The starting design is a 66-residue minibinder that sits edge to edge with a strand of its target, a bacterial zinc ribbon domain-containing protein.

Target: MGMSYEAICNDCGAKFTANEGGGFVFHLLHCDRCGAERAISFKEIGEPHLRYIKGLGVPYSGMTAEHDRHIQETYPGDPMDRDEYEAAVEQLCGQCECGGAYRFNAPPRCPECRSANLRKDPAARRICYD

Starting design: SLHFGDVSMDFDEDGEDWIVTIRYKDKVKTLRIKEGGRIVYRDEDFVVFFSVRDGDLYVRVKDLNN

Binder L57 and V59, in strand 7, make backbone hydrogen bonds along the target's R126, C128 and D130. Binder F11 and W18 cover target I127, while binder E13 and the loop after it gather around target R125. All structures here are computed, and every effect comes from a model's assessment of the interface rather than from measurement. Each mutant is compared with the reference, the best design so far, which changes only when a mutant ranks better.

What does D56E do to the binder? D56 lies against target R126, forming a salt bridge with it and a hydrogen bond to its backbone. The mutant ranks worse. E56 keeps the salt bridge but loses the hydrogen bond, probably because the longer side chain misplaces its carboxylate. Elsewhere, binder S1 gains a backbone bond to target N19, and binder F4 leaves target V25.

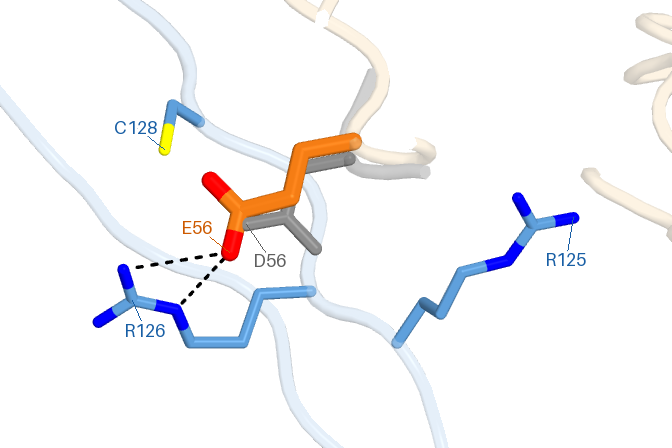
D56E beside target R125, R126 and C128, with the old side chain gray, the new one orange and target residues blue. The close-ups each come from a single predicted structure, whose polar contacts are dashed; only those that persist from model to model count as bonds in the text.

How does E13R/R60Y fare? Binder E13 forms a salt bridge with target R125, while binder R60 forms one with target D130 and touches target F24 and M63. This pair ranks worse. Both salt bridges disappear, as do the backbone bonds from binder G15, E16 and D17 to target R125. Y60 rests on target F24 and D130, and binder V61 gains a backbone bond to the latter. Placing one arginine beside another is a plausible cost, though neither substitution is isolated.

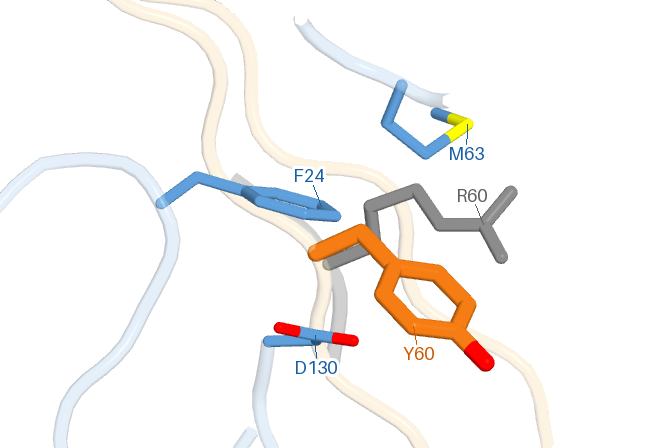
R60Y with target F24, M63 and D130.

What about H3V/Y58M? Binder H3 only grazes target F26 and A39, and binder Y58 lies over target C128. The ranking is about the same. V3 still brushes target A39 and M58 covers target C128, suggesting that neither original ring is essential. Binder G15 loses its bond to target R125 at no evident cost.

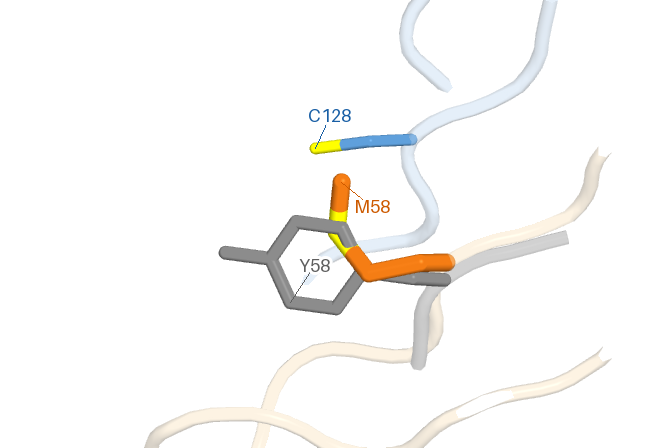
Y58M beside target C128.

What happens with E13Q alone? It removes the charge from the binder glutamate paired with target R125, while keeping a similar shape. The result ranks worse. Q13 still touches that arginine, but the salt bridge and the backbone bonds from binder G15, E16 and D17 are gone. Since E13R shows the same losses, the negative charge probably holds target R125 where the loop can reach it.

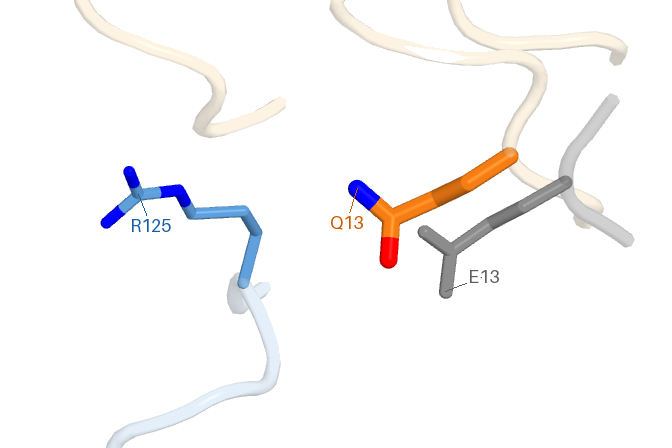
E13Q beside target R125.

Where does F11L/D56L/D63E land? Binder F11 rests on target I127, binder D56 pairs with target R126, and binder D63 forms a salt bridge with target K43. It ranks far worse, and the model cannot place the binder reliably, so there are no new contacts to read. Losing the ring at 11 or the carboxylate at 56 could each be responsible.

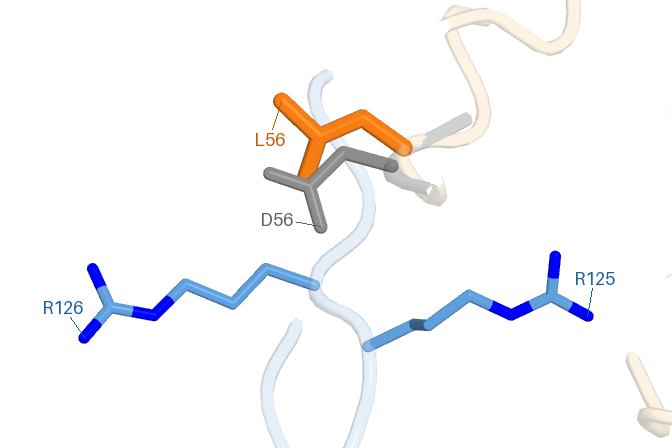
D56L with target R125 and R126.

And D63Y? This puts an aromatic ring in place of the binder aspartate paired with target K43. The mutant ranks level with the reference. Y63 lies against target V25 and K43, so either the new packing offsets the lost salt bridge or that bridge contributes little.

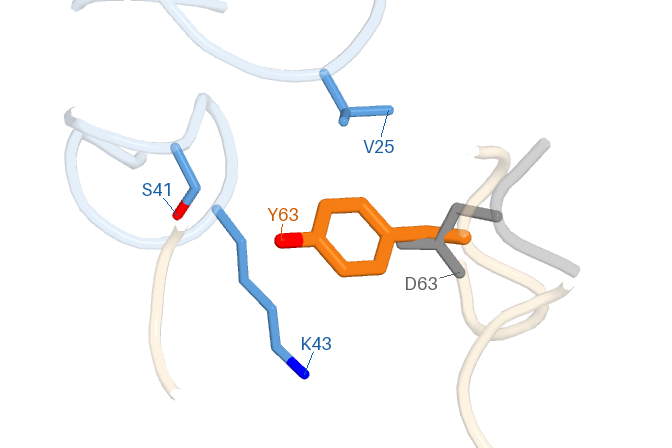
D63Y among target V25, S41 and K43.

How does the binder respond to G15F/D63N? Its loop residue G15 bonds through the backbone to target R125, and its D63 pairs with target K43. This mutant ranks far worse, with no trustworthy bound arrangement. Because position 63 has already tolerated losing its charge, suspicion falls on G15F. Glycine allows backbone angles that phenylalanine resists, although the substitution is not tested alone.

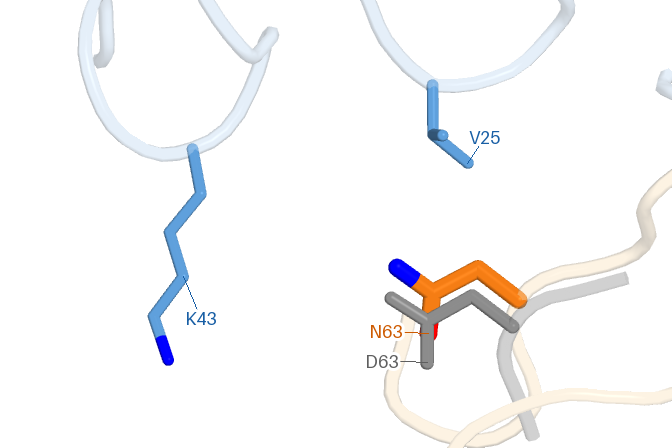
D63N near target V25 and K43.

What does R60V change? Binder R60 touches target F24 and M63 and pairs with target D130. The ranking hardly moves. V60 keeps only the contact with target F24, while binder V61 gains a backbone bond to target D130. Valine suits a strand, and the extended pairing may make up for the missing salt bridge.

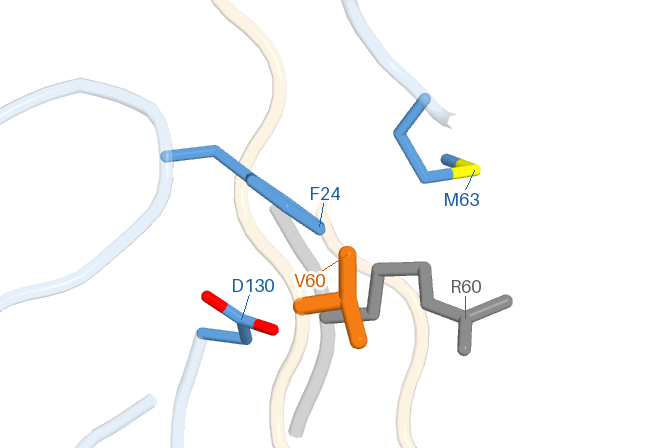
R60V with target F24, M63 and D130.

How does Y58H/K62F compare? Binder Y58 covers target C128, whereas binder K62 makes no consistent contact with the target. The mutant ranks better and becomes the reference. H58 still covers target C128, and F62 settles against target F24 and M63. Binder W18 also reaches target R126, while binder R60 leaves target M63 and binder G15 loses its bond to target R125. A ring on that hydrophobic patch is the likeliest explanation, but H58 may contribute.

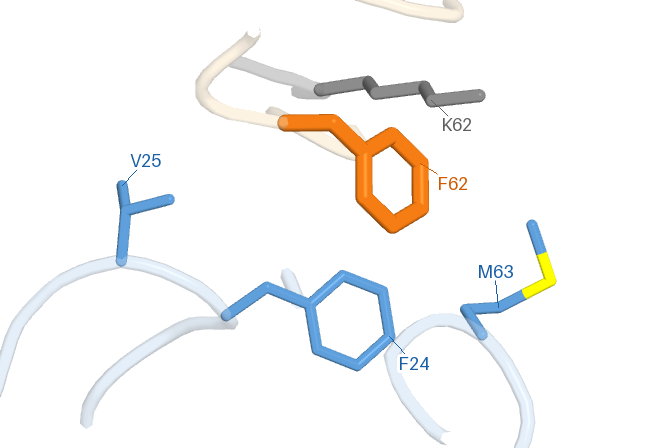
K62F with target F24, V25 and M63.

What comes of L2V/F4I/R60K? In the new reference, binder L2 touches target Y129, binder F4 touches target V25 and F26, and binder R60 rests on target F24 while pairing with target D130. The combination ranks far worse. V2 keeps its partner, but I4 loses target V25, K60 retains its packing without the salt bridge, and binder W18 leaves target R126. The shorter side chains may fill the interface less well, though their effects cannot be separated.

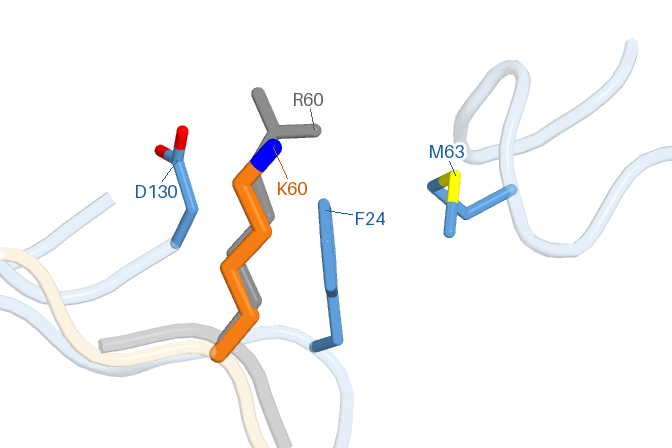
R60K with target F24, M63 and D130.

What is the effect of V61F? Binder V61, in strand 7, touches target V25. With phenylalanine the design ranks better, and this mutant takes over as the reference. F61 has the same partner, while binder F4 now also reaches target Y129 and binder R60 keeps its salt bridge to target D130 without packing against it. The larger ring probably fills space beside target V25 and may help position binder F4.

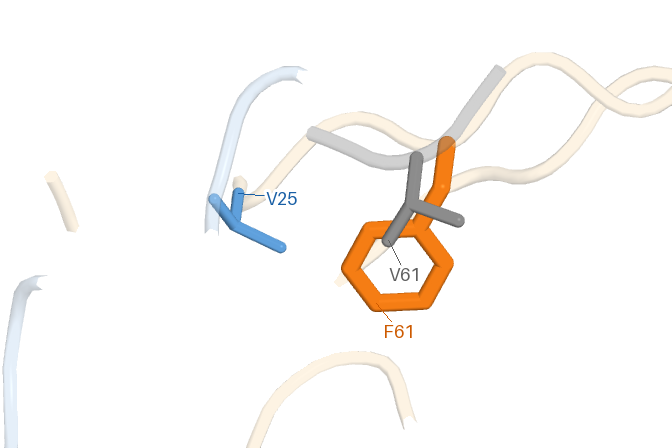
V61F beside target V25.

How does V59I turn out? Binder V59 bonds through its backbone to target C128 and D130, and its side chain meets target Y129. The two designs rank about equally. I59 preserves all of this and adds contact with target I127. Either branched residue appears to support the strand pairing.

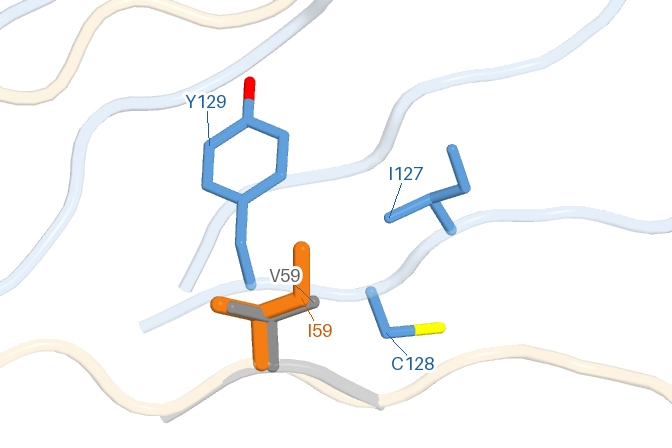
V59I with target I127, C128 and Y129.

What about N66V, at the binder's C-terminus? N66 leans against target H67, which sits in a helix. There is no real change in rank. V66 touches the same histidine, suggesting that the asparagine's polar group is not needed.

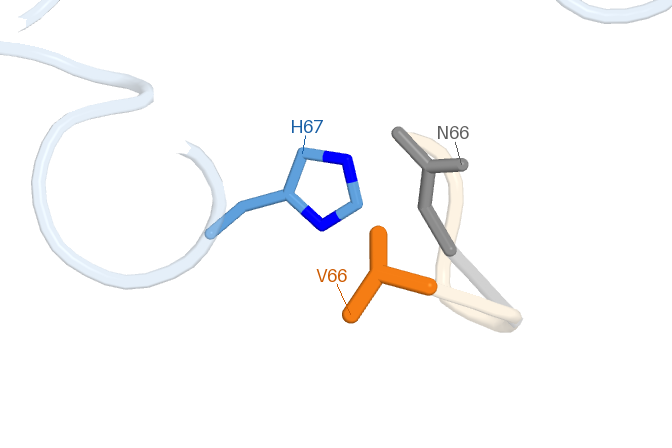
N66V beside target H67.

Where does H3N/E16D/G36N leave the design? Binder H3 skims target F26 and A39, binder E16 makes a backbone bond to target R125, and binder G36 has no lasting target contact. It ranks much as before. The contacts are unchanged too: N3 remains marginal, N36 finds no partner, and D16 keeps a bond that does not directly involve its side chain.

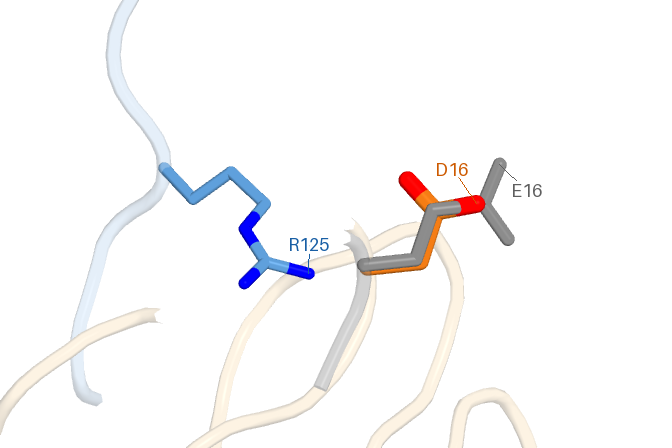
E16D beside target R125.

And E16D/S51V/N66I? Binder E16 bonds to target R125, binder S51 in strand 6 has no regular target partner, and binder N66 touches target H67. This one ranks better, and all its substitutions pass into the reference. D16 and I66 keep the same partners and V51 gains none, so the contacts do not explain the result. Valine may steady its strand, or isoleucine may cover the histidine more fully, but neither is isolated.

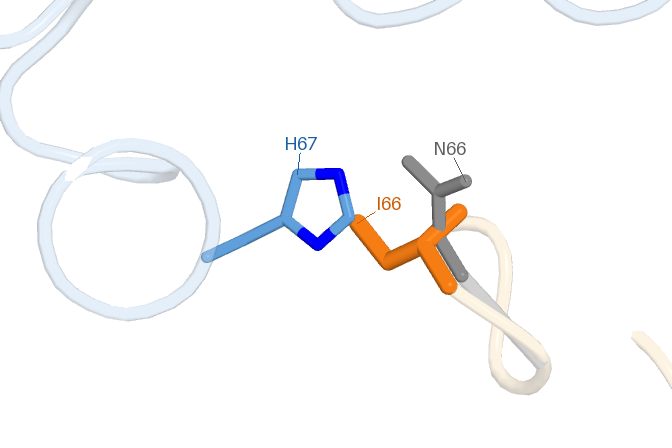
N66I beside target H67.

What does F11L do by itself? It swaps the binder ring resting on target I127 for a smaller aliphatic group. The mutant ranks far worse, and the model finds no dependable placement for it. Hydrophobic character alone is apparently insufficient, and the ring may support both the contact and the binder's own fold. This substitution could also account for the earlier F11L/D56L/D63E result.

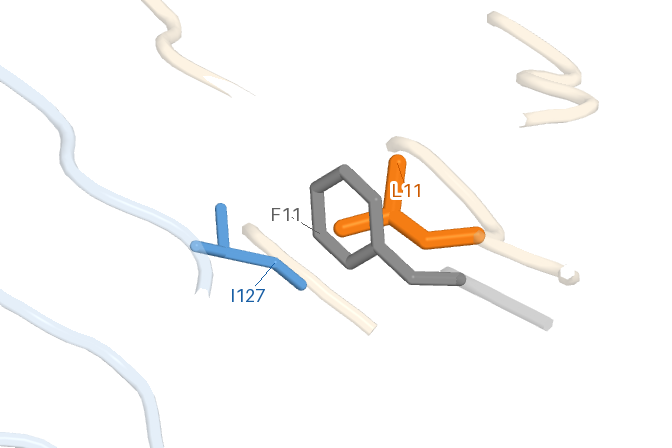
F11L beside target I127.

How does R60S fare? Binder R60 currently touches target F24 and forms a salt bridge with target D130. Serine ranks worse. S60 hydrogen-bonds to target D130 but no longer reaches target F24. Valine, tolerated in the starting design, kept that contact, so covering target F24 may matter more than charge. It is no guarantee, since the mutants containing Y60 or K60 kept it and ranked worse alongside other substitutions.

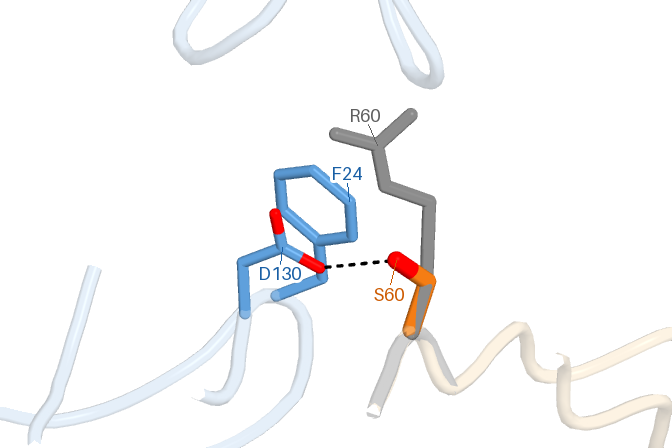
R60S with target F24 and D130.

What happens with V59I/F61I? Binder V59 pairs with the target strand and touches target Y129, while binder F61 rests on target V25. The pair ranks worse. I59 again adds target I127 and I61 keeps target V25, but binder F4 loses target Y129. New contacts from binder S1 to target N19 and binder R60 to target D130 do not compensate. V59I alone made little difference earlier, so losing the ring at 61 is the likelier cause.

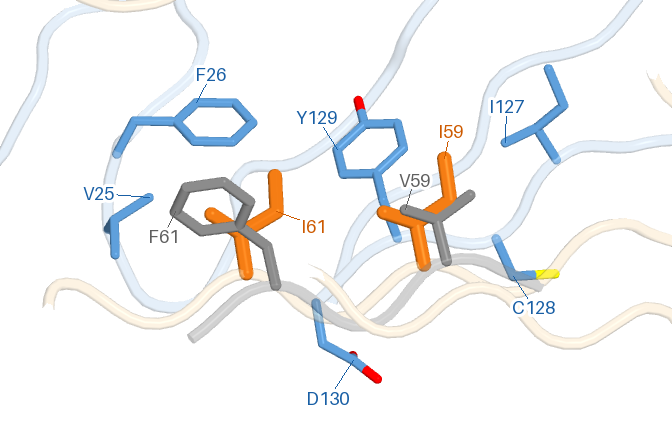
V59I/F61I among target V25, F26, I127, C128, Y129 and D130.

The best design overall carries E16D/S51V/Y58H/V61F/K62F/N66I. It ranks far better than the start, and its interface is predicted with confidence.

Final design: SLHFGDVSMDFDEDGDDWIVTIRYKDKVKTLRIKEGGRIVYRDEDFVVFFVVRDGDLHVRFFDLNI

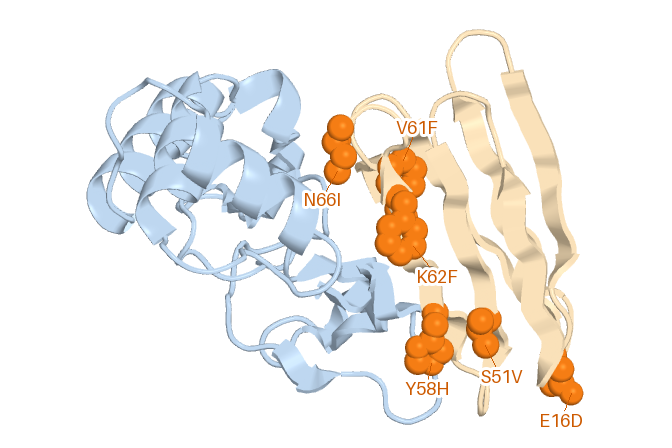
The final complex, with the target pale blue, the binder pale orange and side chains that differ from the start as orange spheres.

Against this target, the predictions favor a binder strand paired with target R126 to D130 through binder L57 and V59, with aromatic residues around it. Binder F11 belongs on target I127, alongside binder W18. Phenylalanine is preferred at binder position 61, against target V25, and probably at 62, against target F24 and M63. The target's arginines call for well-placed acids: binder E13 for target R125 and binder D56 for target R126. Binder position 60 appears to need enough bulk to reach target F24, while positions 3, 58, 63 and 66 allow some variety.

The predictions disfavor neutralizing binder E13, lengthening binder D56, putting serine at 60 or replacing the rings at 11 and 61 with aliphatic side chains. On less direct evidence, they also argue against putting bulk at binder G15 or shortening binder L2 and F4.